An antibody Fv against a gammaproteobacterial peroxiredoxin

The target is a peroxiredoxin from Gammaproteobacteria, possibly just one domain of it. The binder is an antibody Fv with a heavy chain (HC) and a light chain (LC), each numbered sequentially. All structures and binding outcomes here are computed predictions, not assay measurements.

Target: MSTTNGNRYLFVITSFDREPDRTAAPLVLANNALAAGADVLVWLTHDGVELVRNEAVAAVKPPSFPSFGELLENYRSNGGRIGVCPPCGKSHGLTDADLSANATWMGAQALLAEMEGRQSLSF

Starting design: VH: EVQLLESGGGLVQPGGSLRLSCAVSGISLSDYDMNWVRQAPGKGLEWIGIIDRNGKTYYATWAKGRFTISRDNSKNTVYLQMNSLRAEDTAVYYCAREDPYLLSLLAFDLWGQGTLVTVSS VL: DIQMTQSPSSVSASVGDRVTITCQSSPSLSSSFVSWYQQKPGKAPKLLIYEAKYLQSGVPSRFSGSGSGTDFTLTISSLQPEDFATYYCGGYDINSNVLTFGGGTKVEIK

Predicted structure:
Amino acid sequence: MSTTNGNRYLFVITSFDREPDRTAAPLVLANNALAAGADVLVWLTHDGVELVRNEAVAAVKPPSFPSFGELLENYRSNGGRIGVCPPCGKSHGLTDADLSANATWMGAQALLAEMEGRQSLSF
Amino acid sequence: EVQLLESGGGLVQPGGSLRLSCAVSGISLSDYDMNWVRQAPGKGLEWIGIIDRNGKTYYATWAKGRFTISRDNSKNTVYLQMNSLRAEDTAVYYCAREDPYLLSLLAFDLWGQGTLVTVSS
Amino acid sequence: DIQMTQSPSSVSASVGDRVTITCQSSPSLSSSFVSWYQQKPGKAPKLLIYEAKYLQSGVPSRFSGSGSGTDFTLTISSLQPEDFATYYCGGYDINSNVLTFGGGTKVEIK
Repeated sequence: MSTTNGNRYLFVITSFDREPDRTAAPLVLANNALAAGADVLVWLTHDGVELVRNEAVAAVKPPSFPSFGELLENYRSNGGRIGVCPPCGKSHGLTDADLSANATWMGAQALLAEMEGRQSLSF
Repeated sequence: EVQLLESGGGLVQPGGSLRLSCAVSGISLSDYDMNWVRQAPGKGLEWIGIIDRNGKTYYATWAKGRFTISRDNSKNTVYLQMNSLRAEDTAVYYCAREDPYLLSLLAFDLWGQGTLVTVSS
Repeated sequence: DIQMTQSPSSVSASVGDRVTITCQSSPSLSSSFVSWYQQKPGKAPKLLIYEAKYLQSGVPSRFSGSGSGTDFTLTISSLQPEDFATYYCGGYDINSNVLTFGGGTKVEIK
């Protein structure tokens, strides 16, 4: 069930720590959208799938934004959802144990179904 | 038209070896992950293993050590090398491709017609 | 390797009947890693359902899939003569990168 202020967003994140501000910016936006009562999905692909690894994110501090660890914990604790690209997760060696309670494996059709009625930004 | 065609089946004695081929036409094999699946007469489907587009392989536990999957993209062909064959390896052997557009890990959208391997003295 | 326990092993039903086939995984699986196949005698399997619930292109809407965790279901809402076949579930374990098929369910029309 979505609680809505009428807005529904999708943030696609493709990178991890090579450009930490590029990865952090959509996480900041996702947190702000949640605080405003929007229905928010973050979908991770390419190197972005590494965001589900708790120890890896704890070490990343972007120069212009809060740490990945802080951003992701705030997102999760406020009901944010994460979808993870299955072939990208496989190639990165992710397992079910890497997925937090708010993360699910999400292939093409599941993503397209979620996109209905959402505004999308890709980073 | 896209097709998968298995070949190389036949009669082999216990303890023998056999190499099956899966010829791919209508598409470039280099874009696809490929699987081998077998079915003993009157029995169910049994997954053997996969070779991904980068050449990495994974196998069912029972197949490790006896069966090897390889690919030759220049020939558009995947192979299954079977060693130390036993009577219980008698089966129809299929190759199957994983659909790369679904972002799914087990959607085998195209199968060959299979090739029969009989292990008998 | 994971286990996929499929039931019933066979079912006999009339045209128009609702048929339900179940598949139980051990351990639990993401629904993203469950698929269903149809196989007619002498033919290669055909993909029906992927990610537990999405119909493959060209599959009639009388087929549907559902489930999560350990329990997954394939339903044929109104059985047709061409649905005589054996049905298999498949489960992918991302933790070991191993796939396992269920034992199959043979659907026979009375």

The site combines helical residues (Pro86, Pro87, Lys90, Asp96, Ala97, Ala108, Gln109, Ala110, Ala113), strand residues (Trp43, Trp105) and loop residues (Leu94, Thr95, Met106, Gly107). Binder residues always carry HC or LC; unprefixed ones belong to the target. Each mutant is compared with the parent, the best design so far, which is initially the starting Fv.

The first mutant combines HC Leu102→Asp and HC Leu105→Phe in CDR-H3 with LC Asn95→Ser in CDR-L3. HC Leu102 hydrogen-bonds to Ala108, backbone to backbone; HC Leu105 lies against Pro86, Pro87 and Lys90; and LC Asn95 hydrogen-bonds to Asp96, including its backbone. The combination is predicted to be very harmful. No reliable binding mode emerges, so the added charge, extra bulk and shortened polar side chain are all suspects.

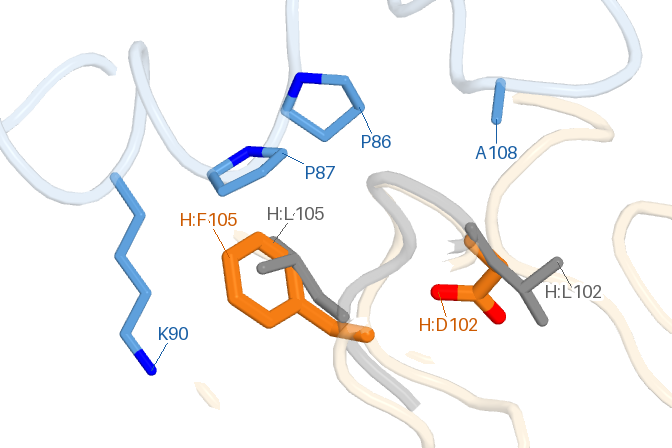
HC Leu105→Phe and HC Leu102→Asp near target Pro86, Pro87, Lys90 and Ala108, with old side chains gray, new ones orange and target residues blue. Throughout, dashed lines are the polar contacts of just the one model drawn; the text follows the consensus of the predictions, so the two can differ.

Next comes LC Phe33→Tyr alone, in CDR-L1, where the phenylalanine rests against Trp105. The modelled interaction gets much weaker, and the Fv cannot be placed with confidence. Only a hydroxyl has been added, so the ring tip probably has no room or no partner for a polar group.

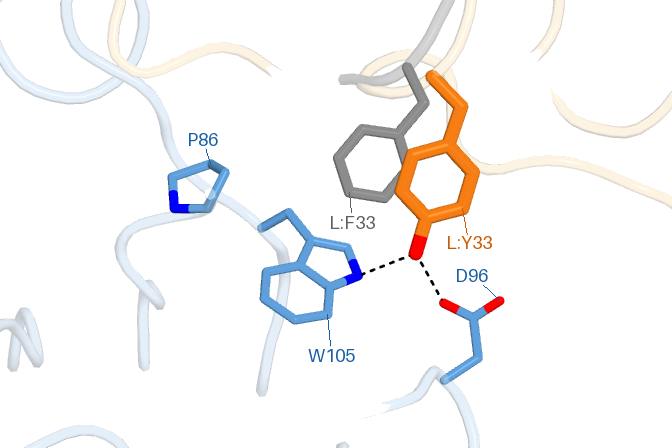
LC Phe33→Tyr with target Pro86, Asp96 and Trp105.

Another mutant joins HC Leu103→Ile, LC Ser32→Asp and LC Phe33→Tyr. HC Leu103 nestles among Trp43, Pro87, Gly107 and Ala108, while LC Ser32 touches Trp105 and hydrogen-bonds to its backbone, beside LC Phe33. This set is predicted to destabilize the complex severely, leaving no dependable pose. The tyrosine does that by itself, so we learn little about the other replacements.

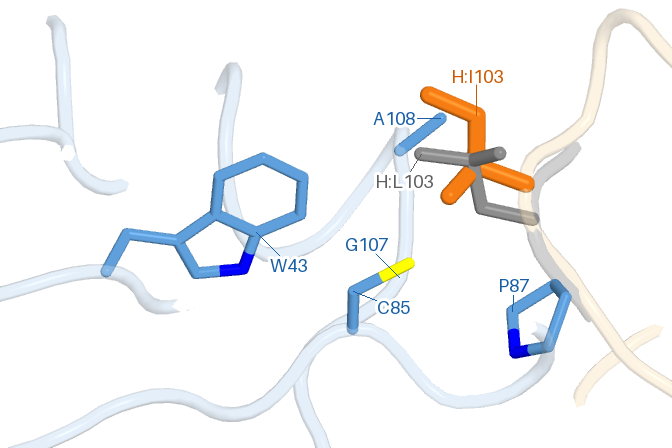
HC Leu103→Ile with target Trp43, Cys85, Pro87, Gly107 and Ala108.

LC Ser32→Thr and LC Phe33→Asp change the neighbouring residues that meet Trp105. Together they are predicted to be very harmful, and the pose is again uncertain. Threonine keeps a hydroxyl, whereas aspartate offers a charge where the indole had a ring. That makes aspartate the likelier cause, though it is not isolated.

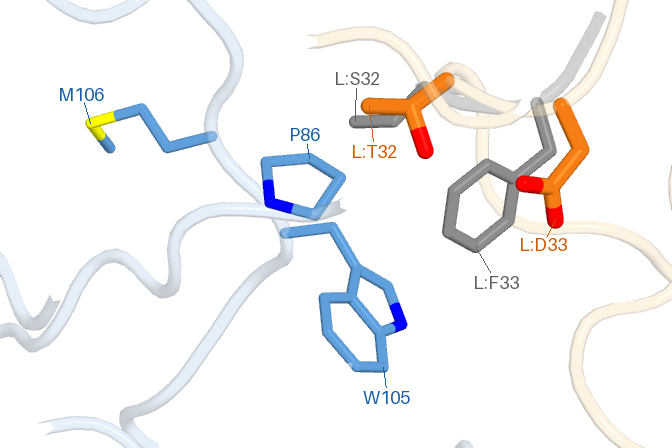
LC Ser32→Thr and LC Phe33→Asp with target Pro86, Trp105 and Met106.

HC Leu103→Gln and HC Leu105→Val alter the leucines flanking Pro87, and come with LC Ser30→Trp, where the serine only grazes Trp105. The modelled interaction gets weaker. HC Gln103 keeps Gly107 and Ala108 but loses Trp43 and Pro87, HC Val105 keeps the leucine's partners, and LC Trp30 reaches Asp96 and Leu99. HC Glu98 gains a salt bridge to Lys90 and LC Ser31 meets Trp105, but LC Ser32 lets go of Trp105 and LC Ile94 of Lys90. A polar amide in a nonpolar hollow and a disturbed CDR-L1 could each explain the decline.

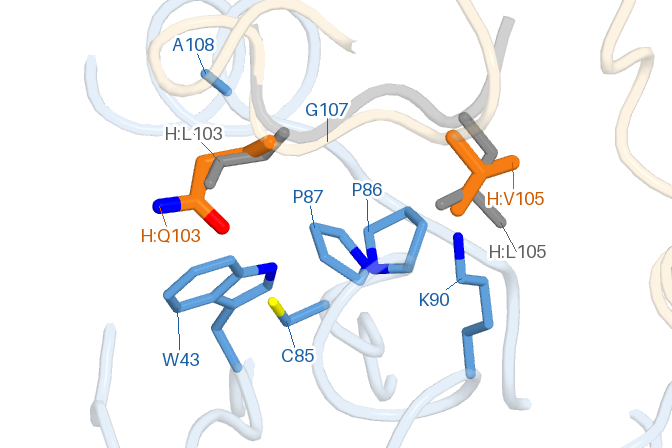
HC Leu103→Gln and HC Leu105→Val with target Trp43, Pro86, Pro87, Lys90, Gly107 and Ala108.

The next mutant carries HC Tyr58→Leu in CDR-H2, LC Ser32→Gln and LC Tyr92→Thr in CDR-L3. Both tyrosines brush Lys90, and the serine bonds to the Trp105 backbone. The complex is predicted to be strongly destabilized, with no trustworthy arrangement of the partners. Glutamine may be too long for the serine's hydrogen bond, but losing the rings could also matter.

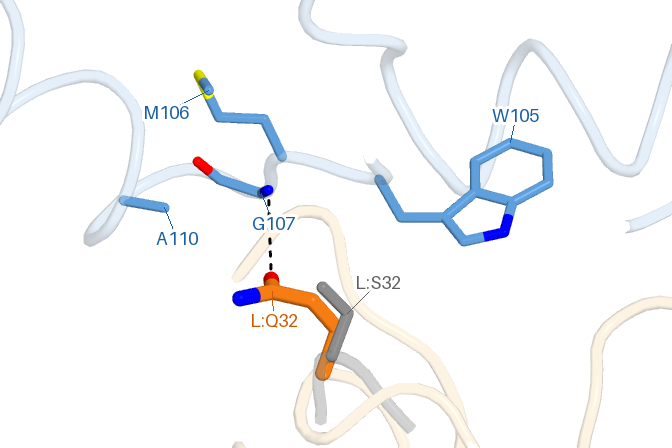
LC Ser32→Gln with target Trp105, Met106, Gly107 and Ala110.

LC Glu51→Asp shortens a CDR-L2 side chain that lightly touches Gly107, Ala108 and Ala110. This replacement is predicted to be helpful, and the mutant becomes the parent. The aspartate just skims Gly107, and elsewhere LC Tyr92 now packs against Lys90. Perhaps drawing the carboxylate back from an uncharged surface lets the Fv settle closer.

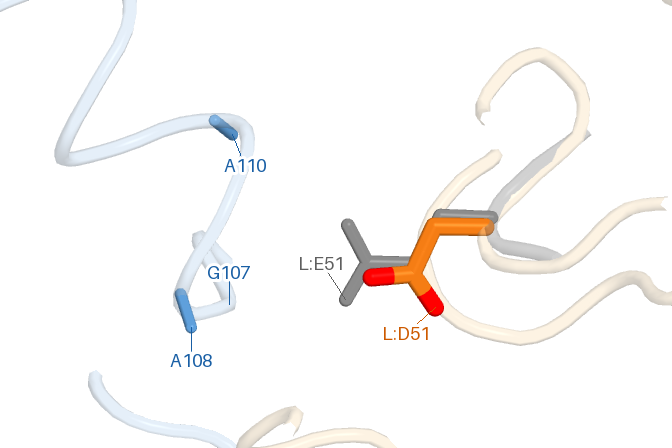
LC Glu51→Asp with target Gly107, Ala108 and Ala110.

On this parent, LC Phe33→Val puts a small branched side chain in place of the ring against Trp105. The modelled interaction weakens. Valine makes no lasting contact, the LC Ser32 hydrogen bond disappears, and HC Leu105 leaves Pro87. Being hydrophobic is apparently insufficient: the ring seems to supply reach and to support nearby contacts.

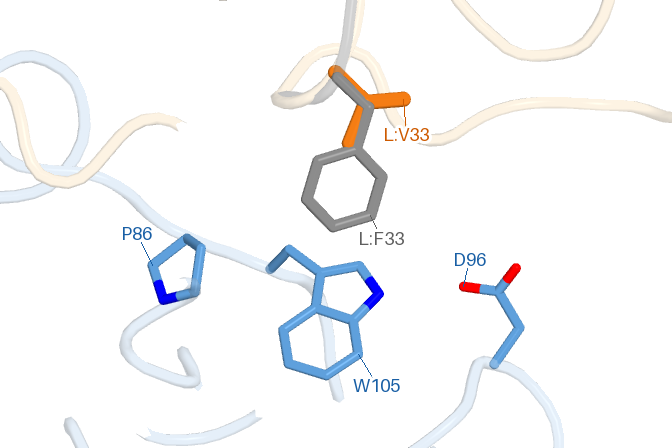
LC Phe33→Val with target Pro86, Asp96 and Trp105.

HC Tyr58→Gly removes a marginal contact with Lys90, and is paired with LC Tyr54→Arg, at a CDR-L2 position lying against Gln109. The pair is predicted to be harmful. The glycine has no stable contact, while the arginine covers Gln109 and Ala110. LC Ser30 gains a hydrogen bond to Asp96 and LC Ser31 reaches Trp105, but the LC Ser32 bond is lost, as is the packing of HC Leu105 on Pro87 and LC Tyr50 on Gln109. Such scattered changes suggest a shifted Fv, which either replacement could cause.

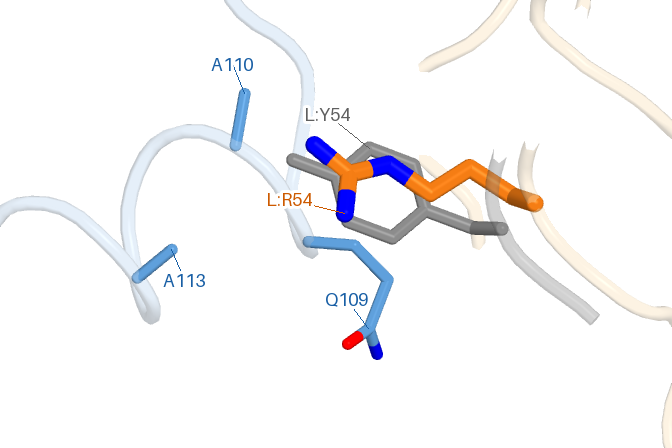
LC Tyr54→Arg with target Gln109, Ala110 and Ala113.

LC Phe33→Leu and LC Tyr54→Trp exchange the rings facing Trp105 and Gln109, respectively. They are predicted to destabilize the complex. The new tryptophan spans Gln109 and Ala110, but the leucine fails to hold Trp105, and LC Tyr92 slips off Lys90. The resemblance to the valine mutant points toward the missing phenyl ring, without clearing the tryptophan.

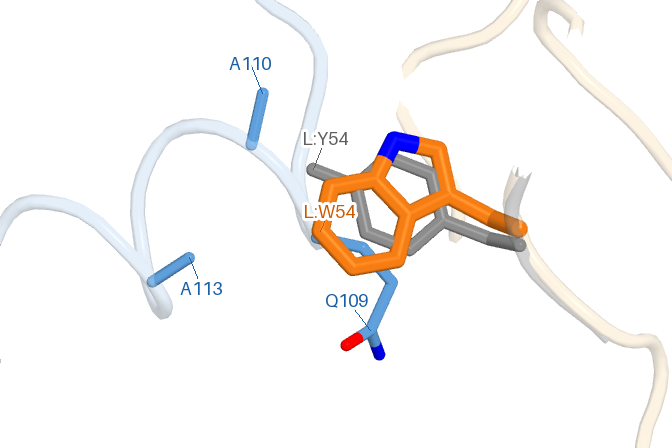
LC Tyr54→Trp with target Gln109, Ala110 and Ala113.

Then come HC Leu102→Val, LC Tyr50→Trp and LC Tyr92→Lys, at residues that respectively bond to the Ala108 backbone, lean on Gln109 from the framework, and pack against Lys90. The modelled interaction becomes far weaker, without a credible pose. Branching could distort the backbone bond, tryptophan could crowd Gln109, and lysine could repel Lys90; these possibilities cannot be separated.

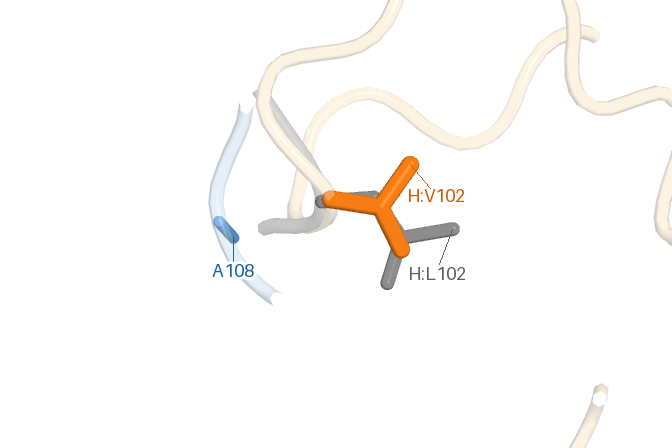
HC Leu102→Val with target Ala108.

HC Leu105→Val, HC Leu106→Gly and HC Ala107→Val all fall in CDR-H3. Of the old residues, only HC Leu105 holds the target, at Pro86, Pro87 and Lys90. The mutant is predicted to stabilize the complex and takes over as parent. HC Val105 keeps the same partners, and the other positions still make no persistent contact. The contacts do not explain the gain, which may come from the loop's own shape.

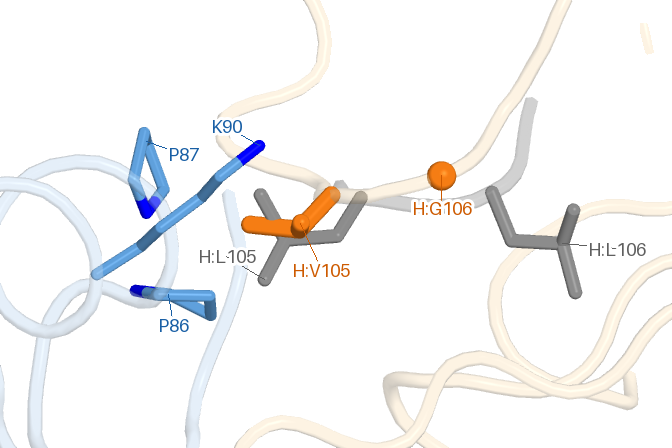
HC Leu105→Val and HC Leu106→Gly with target Pro86, Pro87 and Lys90.

HC Tyr58→Asp changes a residue now clear of the target, while LC Tyr50→Thr replaces the framework ring against Gln109. The modelled interaction gets stronger, and both replacements are carried forward. LC Thr50 and LC Gln56 now hydrogen-bond to Gln109, HC Leu102 packs against it, and LC Tyr54 reaches Ala110, although LC Ser30 gives up a contact with Trp105. HC Asp58 stays out of contact. The smaller threonine plausibly makes room for polar partners around Gln109, but the aspartate may contribute too.

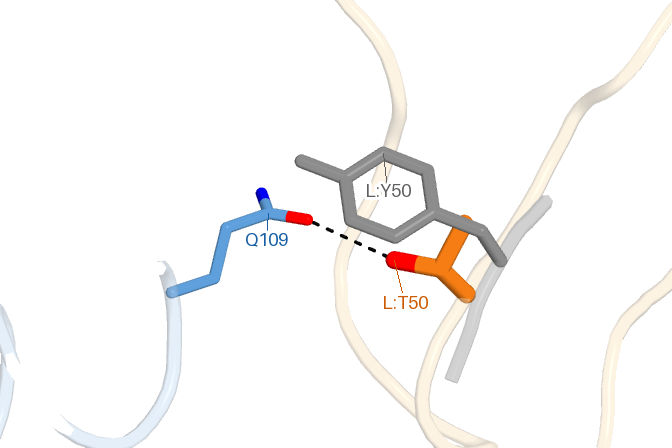
LC Tyr50→Thr with target Gln109.

HC Ser104→Lys, HC Val105→Leu and LC Asp51→Tyr each enlarge a side chain. The serine grazes Pro86 and Pro87, the valine packs on those prolines and Lys90, and the aspartate lightly touches Gly107 and Ala110 in this parent. The result is predicted to be very harmful. Yet HC Lys104 hydrogen-bonds to Gln109, HC Leu105 keeps the valine's partners, LC Tyr51 covers Gly107 and Ala110 and bonds to the Gly107 backbone, and LC Asn97 bonds to Lys90. Meanwhile HC Leu102 and LC Gln56 lose Gln109, and LC Tyr92 loses Lys90. The added bulk may displace better contacts than it creates.

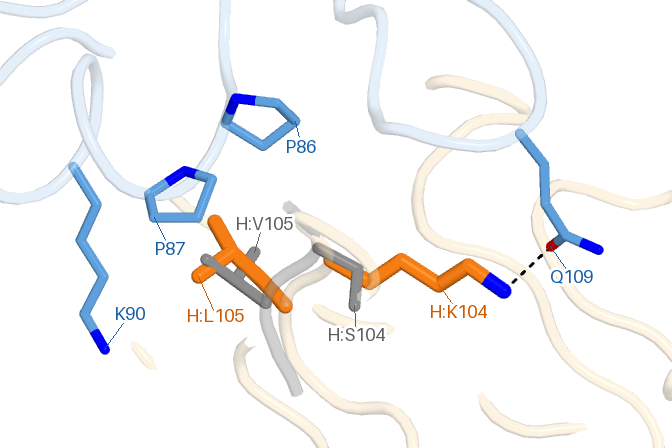
HC Val105→Leu and HC Ser104→Lys with target Pro86, Pro87, Lys90 and Gln109.

The best design therefore carries HC Tyr58→Asp, HC Leu105→Val, HC Leu106→Gly, HC Ala107→Val, LC Tyr50→Thr and LC Glu51→Asp. Its modelled interaction is much stronger than the starting one, and its interface is confidently predicted.

Final design: VH: EVQLLESGGGLVQPGGSLRLSCAVSGISLSDYDMNWVRQAPGKGLEWIGIIDRNGKTDYATWAKGRFTISRDNSKNTVYLQMNSLRAEDTAVYYCAREDPYLLSVGVFDLWGQGTLVTVSS VL: DIQMTQSPSSVSASVGDRVTITCQSSPSLSSSFVSWYQQKPGKAPKLLITDAKYLQSGVPSRFSGSGSGTDFTLTISSLQPEDFATYYCGGYDINSNVLTFGGGTKVEIK

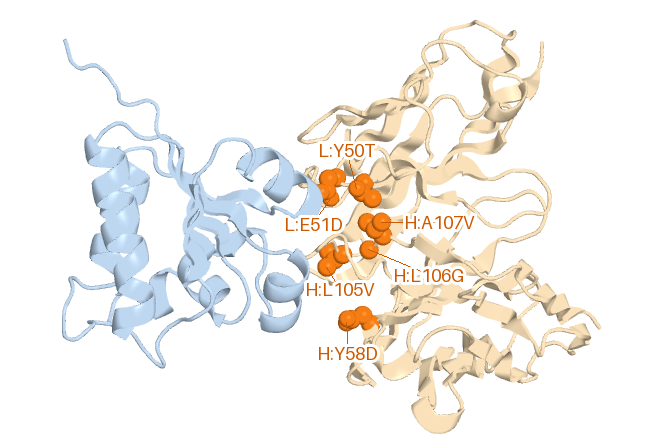
The whole final complex, with the target pale blue, the binder pale orange and side chains that differ from the start as orange spheres.

Against this target, the predictions favor aliphatic side chains on the proline-rich patch: leucine at HC 103, reaching Trp43 and Pro87, and valine at HC 105 in its remodelled loop, with HC Leu102 keeping the backbone bond to Ala108. At Trp105 they most clearly favor LC Phe33, beside the small, hydrogen-bonding LC Ser32. Gln109 appears to suit the polar LC Thr50 and LC Gln56, flanked by LC Tyr54, and the surface at Gly107 suits the short LC Asp51. The best model also keeps LC Tyr92 and LC Ile94 against Lys90, and LC Asn95 bonded to Asp96; the like charge of LC Asp93 near Asp96 remains untested.

The predictions argue against adding a hydroxyl to LC Phe33 or removing its ring. Less certainly, because these changes came in groups, they discourage polarity at HC 103, longer side chains at LC 32, and bulk near Gly107 and Gln109, even when it brings new hydrogen bonds.